A histidine on a β-strand sat near the middle of this site on a bacterial DUF5619 domain-containing protein. Around it lay more histidines, a stretch of mostly nonpolar side chains and an acidic edge. The binder was a 65-residue minibinder that laid two helices across this surface.

Target sequence: MTLYHIHLVMARNKEFPEGNVHRGYDIHAPLDADGHLDKAAWEKSPSSSTVMRFWDGERSALGYLVHHPKGGWAFDYDPADADDDETGFRLSSHIFKQGEYISIRDHGEDELHTFVIDAVTQVN

Starting binder: SSEELEEELKEIIITLVEYKSKLLELRRKYKGDKEIAERLSEIIEAVFRFSYAVEELLRAVEERQ

Modelled complex:
Amino acid sequence: MTLYHIHLVMARNKEFPEGNVHRGYDIHAPLDADGHLDKAAWEKSPSSSTVMRFWDGERSALGYLVHHPKGGWAFDYDPADADDDETGFRLSSHIFKQGEYISIRDHGEDELHTFVIDAVTQVN
Amino acid sequence: SSEELEEELKEIIITLVEYKSKLLELRRKYKGDKEIAERLSEIIEAVFRFSYAVEELLRAVEERQ
């Protein structure tokens, strides 16, 4: 299984004209040759795909990257972080490449935040 | 050699992924014990940060080539 580290940081926006490197996600996940999340590889070892959400020194949300048959990819945080429900977002068609942008819906709110893919590193 | 170091660092990272996975499973198993779950969360975050540091070194080694 080809596993990658994907590091996301908050892109420039009205609140943070320079972006915010203290808000983002650390993800380990399998990517296919085209740079999409690899569902088949994930199915072979789901627990290897993990996420940490960091947010300005707030308690980090920690859990798994999971695939739902009809909902696509989502973050499944540990129940000890009960305020952090699964984040619904559209990752299935996204190409994970350094410098690209991705939008993630935060904490079940109807607001998308945009992040820049700061690093994509093959780790195996 | 640089290739050897890359392989050694990748082995360390994969081992950390395995530990991280196990620790996340333990936290879910012991979620009813708030003190244990909190201490496991601290450990898991430390593993994430450790893995990131090793990965930064891996990137630096890869860029030297």

Every structure and binding outcome here was predicted by computer, and none was measured. Each step edited the binder that was then the running best.

## Step 1: positions 13, 27 and 28

The first step put leucine in place of Ile13, tyrosine in place of Arg27 and histidine in place of Arg28. Ile13 had touched target Val123. Arg27 had met target Leu62 and formed salt bridges with Asp78 and Asp81, while Arg28 lay on target Tyr64 and paired with Asp76.

Predicted binding was weaker, and the starting design stayed. Leu13 still reached Val123, but Tyr27 only grazed Leu62, and His28 moved to target Pro79. Losing the charge pairs may have mattered, though no single edit could be blamed.

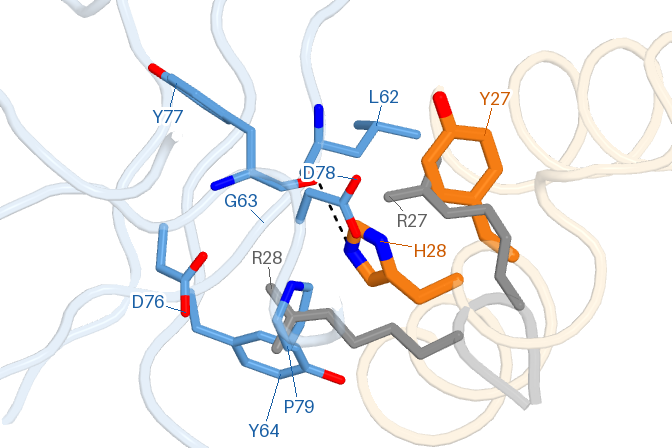
Tyrosine in place of Arg27 and histidine in place of Arg28, with old side chains gray, new ones orange and target residues, including Leu62, Tyr64 and Asp78, blue. The close-ups each come from a single predicted structure, whose polar contacts are dashed; the text goes by what most predictions agree on, which may be fewer bonds.

## Step 2: position 14

Alanine went in place of Ile14, which had rested against target Val123 and Asn124.

A predicted gain made this the running best. Ala14 hardly reached either residue, but binder Val17 now met Val123, and binder Lys20 and Phe48 settled against target His28. The smaller side chain may have let the helices seat differently.

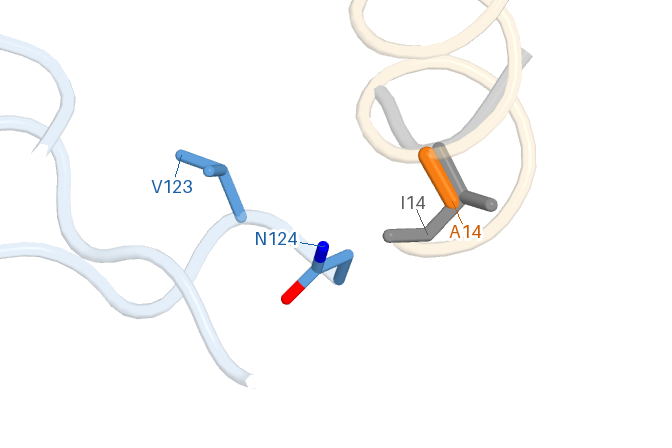
Alanine in place of Ile14 near target Val123 and Asn124, with the old binder laid onto the new pose.

## Step 3: position 27

Tyrosine in place of Arg27 was next tried alone. In the running best, the arginine formed a salt bridge with target Asp78.

The result was a predicted loss, and the edit was dropped. Tyr27 lay against target Leu62, and binder Arg28 regained target Tyr64 and Asp76. In this version of the binder, those contacts apparently did not make up for the arginine.

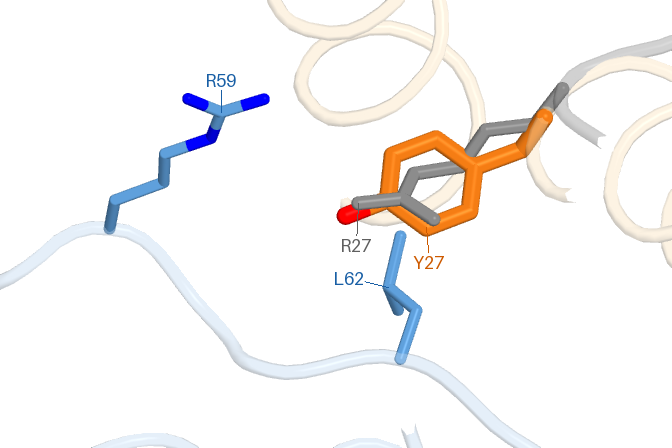
Tyrosine in place of Arg27 near target Arg59 and Leu62, with the old binder laid onto the new pose.

## Step 4: positions 13, 45 and 55

This step combined lysine in place of Ile13, arginine in place of Glu45 and aspartate in place of Glu55. On the target, Ile13 had touched Val123, and Glu45 had met Met52 and Ser60. Glu55 had hydrogen-bonded to target His5 while lying against Thr121 and Val123.

Predicted binding was far weaker, and the variant was discarded. It could not be placed reliably on the target. A charge beside a valine, a charge reversal and a shorter reach toward His5 were all plausible causes.

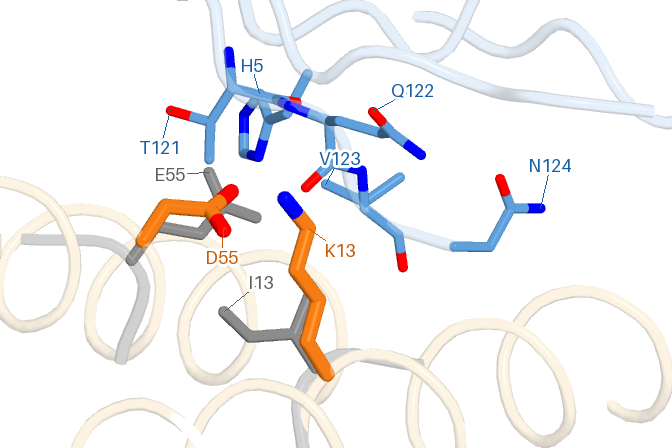
Aspartate in place of Glu55 and lysine in place of Ile13 near target His5, Thr121 and Val123, with the variant laid onto the earlier pose.

## Step 5: position 38

Asparagine went in place of Glu38, which only brushed target Arg59.

Predicted binding was about the same, and glutamate stayed. Asn38 made equally faint contact, suggesting that the charge at this outlying position contributed little.

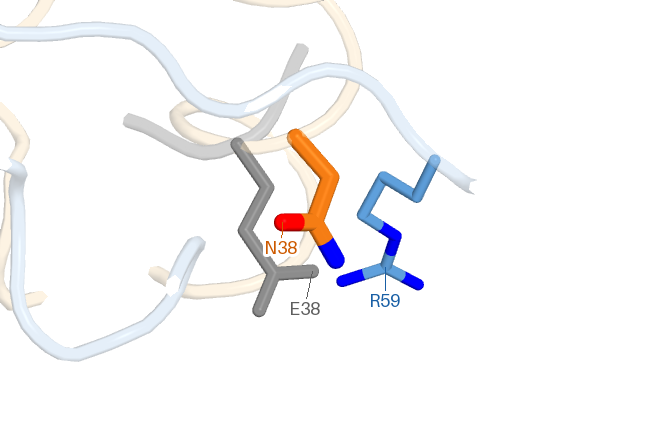
Asparagine in place of Glu38 near target Arg59.

## Step 6: positions 44, 45 and 48

The second helix received methionine in place of Ile44, asparagine in place of Glu45 and leucine in place of Phe48. Ile44 had touched target Leu62, and Glu45 target Met52 and Ser60. Phe48 had spread across target Asp26, His28, Thr50, Met52 and Leu62.

A large predicted loss followed, so none was kept. With no dependable pose, new contacts could not be read. Reshaping so much of the central face at once probably spoiled its fit to the strands.

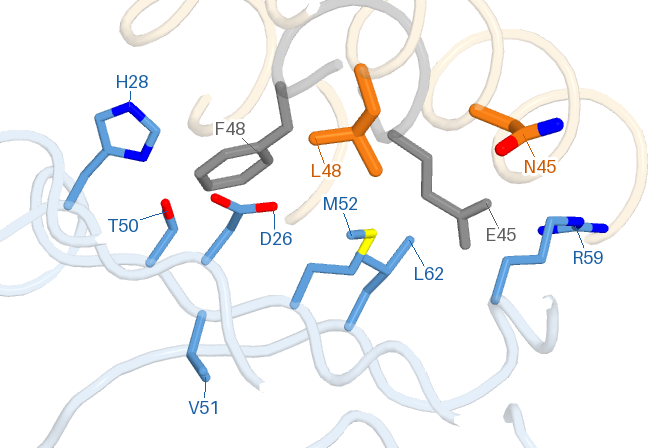
Leucine in place of Phe48 and asparagine in place of Glu45, with target Asp26, His28, Met52 and Leu62.

## Step 7: position 56

Arginine was tried in place of Glu56, which had no consistent contact with the target.

The variant was set aside with weaker predicted binding. Arg56 found no lasting partner either, so the contacts did not explain the result.

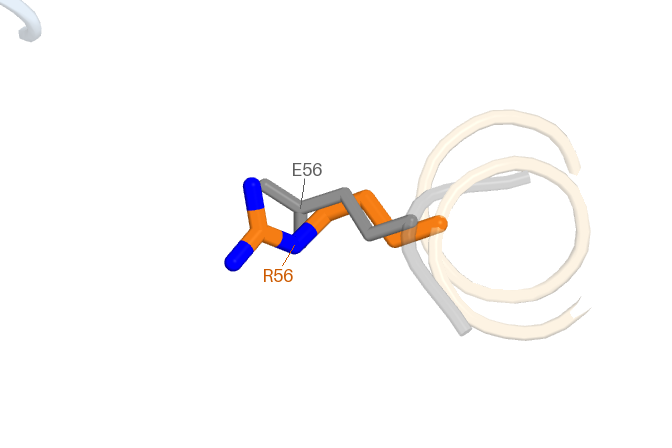
Arginine in place of Glu56, with no target residue close enough to be drawn.

## Step 8: position 49

Asparagine went in place of Arg49, which had leaned on target Met52 and hydrogen-bonded to Ser60.

This brought a predicted loss, and arginine remained. Asn49 scarcely reached Met52 and lacked the hydrogen bond. Although asparagine could donate such a bond, it was probably too short to span the gap.

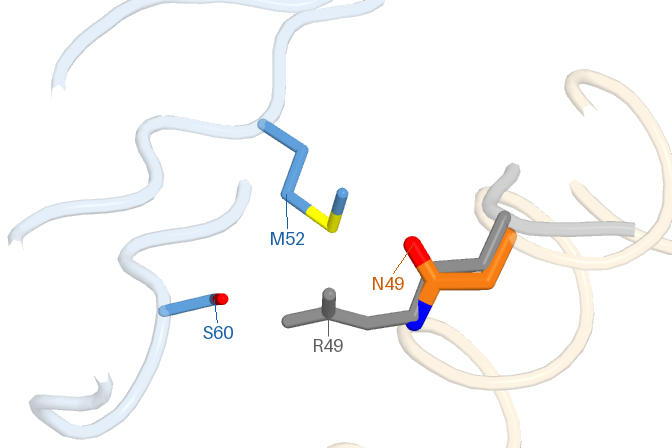
Asparagine in place of Arg49 near target Met52 and Ser60.

## Step 9: position 24

The edit was methionine in place of Leu24, a first-helix residue that had rested on target Thr50.

Predicted binding was stronger, and the variant became the running best. Met24 kept Thr50 and also reached target Tyr64. Its longer, flexible chain likely suited a surface where a threonine methyl group and an aromatic ring both offered nonpolar contact.

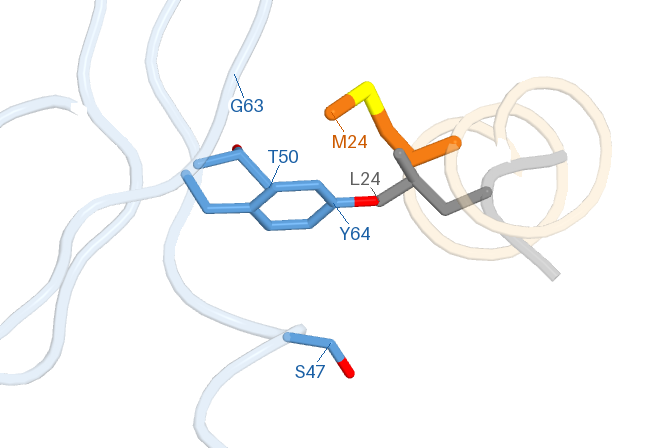
Methionine in place of Leu24 near target Thr50, Gly63 and Tyr64.

## Step 10: position 27

Tyrosine in place of Arg27 returned, now alongside binder Met24. Here the arginine had touched target Leu62 and paired with Asp78 and Asp81.

The prediction hardly moved, and arginine was retained. Tyr27 kept Leu62, while binder Lys20 added contacts with target Ser48 and Thr50, and binder Lys31 met Asp78. These may have offset the missing salt bridges. Set beside step 3, this showed how an edit's predicted effect could depend on its neighbors.

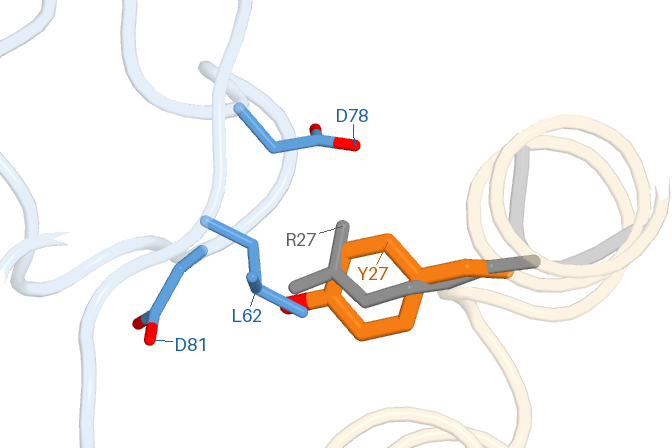
Tyrosine in place of Arg27 near target Leu62, Asp78 and Asp81.

## Step 11: positions 21, 48 and 51

This step brought asparagine in place of Ser21, isoleucine in place of Phe48 and glutamate in place of Ser51. Neither serine had a regular partner in the running best, while Phe48 lay on target Asp26, His28 and Met52.

Together they gave a predicted gain, and all were carried forward. Ile48 kept Asp26 and Met52, Glu51 hydrogen-bonded to His28, and Asn21 skimmed target Ser47, Ser48 and Thr50. Binder Val17 also met His28, while binder Lys20 lost its hydrogen bond there. A carboxylate may have suited the histidine better than the phenyl ring had, but no edit was tested alone.

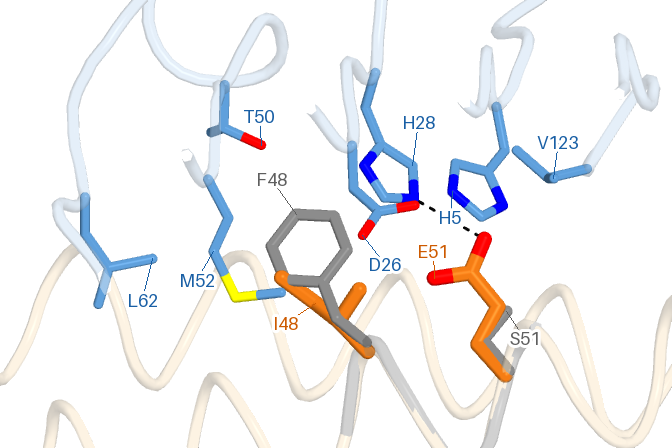
Isoleucine in place of Phe48 and glutamate in place of Ser51 near target Asp26, His28 and Met52.

## Step 12: positions 27, 28 and 59

The binder took glycine in place of Arg27, tyrosine in place of Arg28 and glycine in place of its own Arg59. Arg27 had engaged target Leu62, Asp78 and Asp81, Arg28 had lain on target Tyr64, and Arg59 had hydrogen-bonded to target Thr121.

Predicted binding weakened, leaving the running best unchanged. None of the new residues held a contact. The cost could have come from those losses or from glycine's tendency to loosen helices.

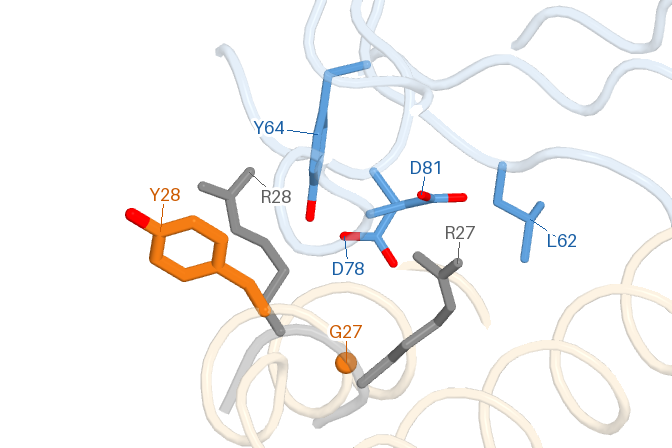
Glycine in place of Arg27 and tyrosine in place of Arg28, with target Leu62, Tyr64, Asp78 and Asp81.

## Step 13: position 55

Histidine went in place of Glu55, which had hydrogen-bonded to target His5 and touched Thr121.

The outcome was a predicted loss, so glutamate stayed. His55 touched both residues without the hydrogen bond. Binder Glu51 bonded to His5 instead, and binder Arg59 lost its bond to Thr121. His5 seemed best served by a glutamate reaching from position 55.

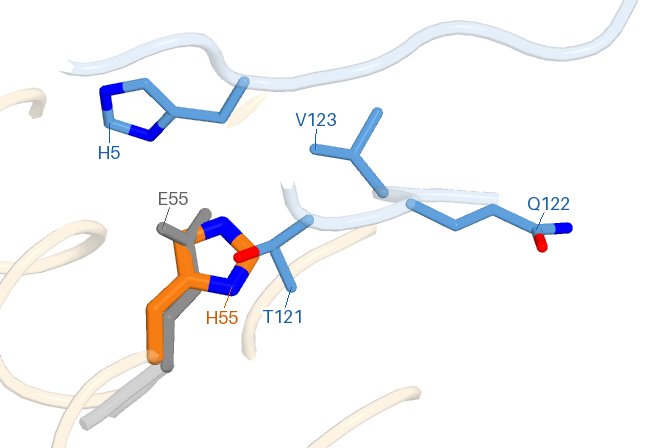
Histidine in place of Glu55 near target His5 and Thr121.

## Step 14: positions 13, 24 and 59

The edits were valine in place of Ile13, asparagine in place of Met24 and glutamine in place of binder Arg59. On the target, Ile13 had touched Val123, Met24 had covered Thr50, Gly63 and Tyr64, and the arginine had bonded to Thr121.

The predicted loss was large, and the edits were dropped. The binder shifted, with none of the new side chains in sustained contact, and its Val17 and Arg27 lost contacts too. A short polar amide at the nonpolar position 24 was one possible cause among the three edits.

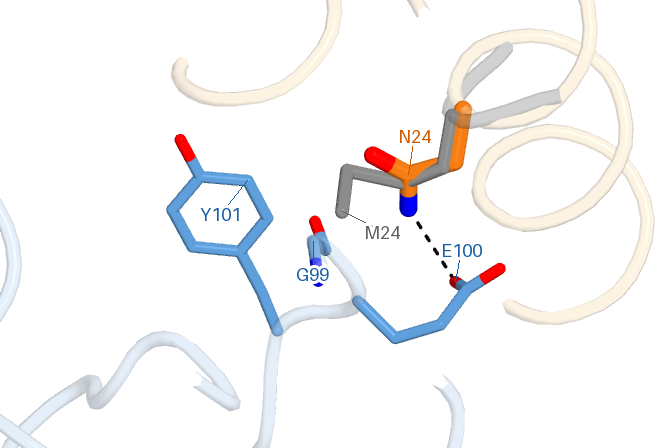
Asparagine in place of Met24, with target Gly99, Glu100 and Tyr101 and the old binder laid onto the new pose.

## Step 15: position 27

Histidine was tried in place of Arg27. The arginine had touched target Leu62 and paired with Asp78 and Asp81, but also sat near the positive charge of target Arg59.

Predicted binding held roughly level, and the edit was not adopted. His27 kept only Leu62. Relief from charge repulsion may have balanced the lost salt bridges.

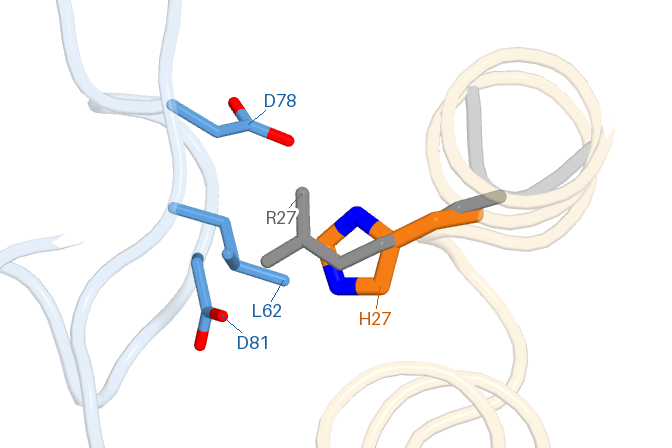
Histidine in place of Arg27 near target Leu62, Asp78 and Asp81.

## Step 16: position 27

Next came tryptophan in place of Arg27, replacing the same partner of target Leu62, Asp78 and Asp81.

There was no clear predicted change, and arginine stayed. Trp27 lay on Leu62, while binder Met24 lost touch with target Gly63. In designs carrying Met24, rings of quite different sizes seemed adequate here, perhaps because each still reached Leu62.

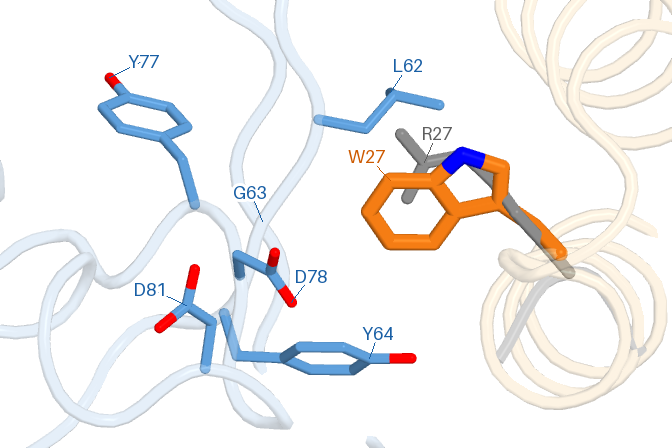
Tryptophan in place of Arg27 near target Leu62, Tyr64, Asp78 and Asp81.

## Step 17: position 38

Aspartate went in place of Glu38, which had made only glancing contact with target Arg59.

Predicted binding was essentially unchanged, and the running best stood. Asp38 formed a salt bridge with that arginine, but binder Lys34 now lay near its positive charge too. The effects may have cancelled, or, as step 5 suggested, charge at this rim mattered little.

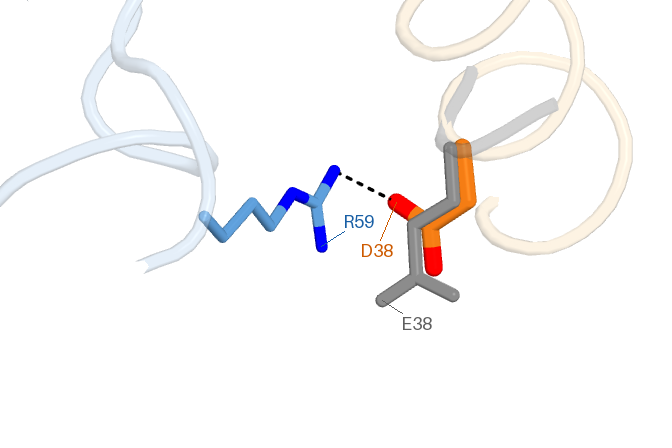
Aspartate in place of Glu38 near target Arg59.

## Step 18: position 17

Leucine was put in place of Val17, which had nestled against target His28 and Val123.

Predicted binding was far weaker, and valine was kept. Leu17 touched the same residues, but binder Lys20 and Glu51 no longer lay against His28, although Lys20 gained a hydrogen bond to it. Binder Ile48 also lost target Asp26. The larger side chain probably crowded the arrangement around the histidine.

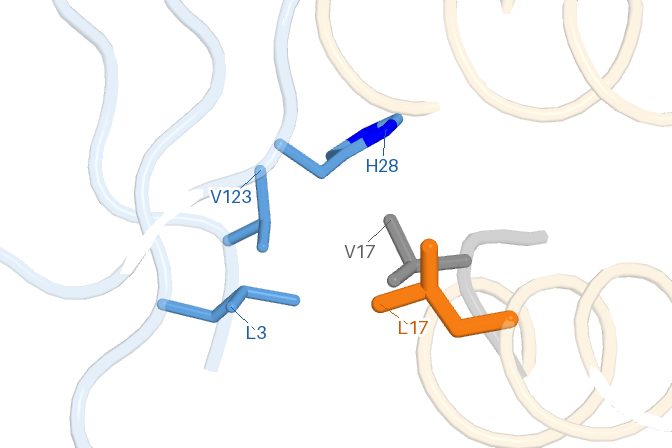
Leucine in place of Val17 near target Leu3, His28 and Val123.

## What the predictions favored

The best design overall came from step 11, with far stronger predicted binding than the start and a confidently modelled interface. It carried Ala14, Asn21, Met24, Ile48 and Glu51.

Final binder: SSEELEEELKEIIATLVEYKNKLMELRRKYKGDKEIAERLSEIIEAVIRFEYAVEELLRAVEERQ

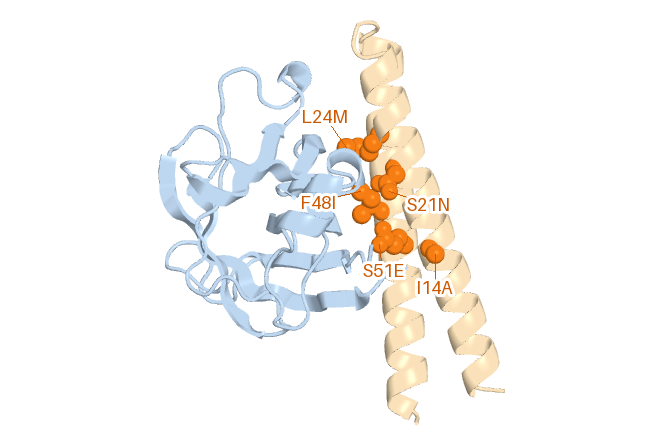
The whole final complex, with the target pale blue, the binder pale orange and side chains that differ from the start as orange spheres.

Around target His28, the predictions favored a compact valine at binder position 17, accompanied by Lys20 and a hydrogen-bonding glutamate at 51. Near target Val123, they favored a small residue at 14, with Ile13 supplying nonpolar contact. Flexible methionine at 24 suited target Thr50, Gly63 and Tyr64.

On the second helix, they favored glutamate at 55 for target His5 and a long arginine over asparagine at 49. Binder Ile44, Glu45 and Ile48 covered the area around target Leu62 and Met52, binder Tyr52 met target His5, His7 and Asp118, and binder Arg59 bonded to target Thr121. Their separate contributions were untested, and Asn21, Ile48 and Glu51 were supported only as a set.

The edges were more tolerant: position 38 accepted aspartate or asparagine, and position 27 accepted aromatic rings against target Leu62 once Met24 was present. The predictions argued against the extra bulk of leucine at 17, histidine at 55, arginine at 56, and combined edits that stripped the contacting arginines, made position 24 polar, or replaced Glu45 together with other interface residues.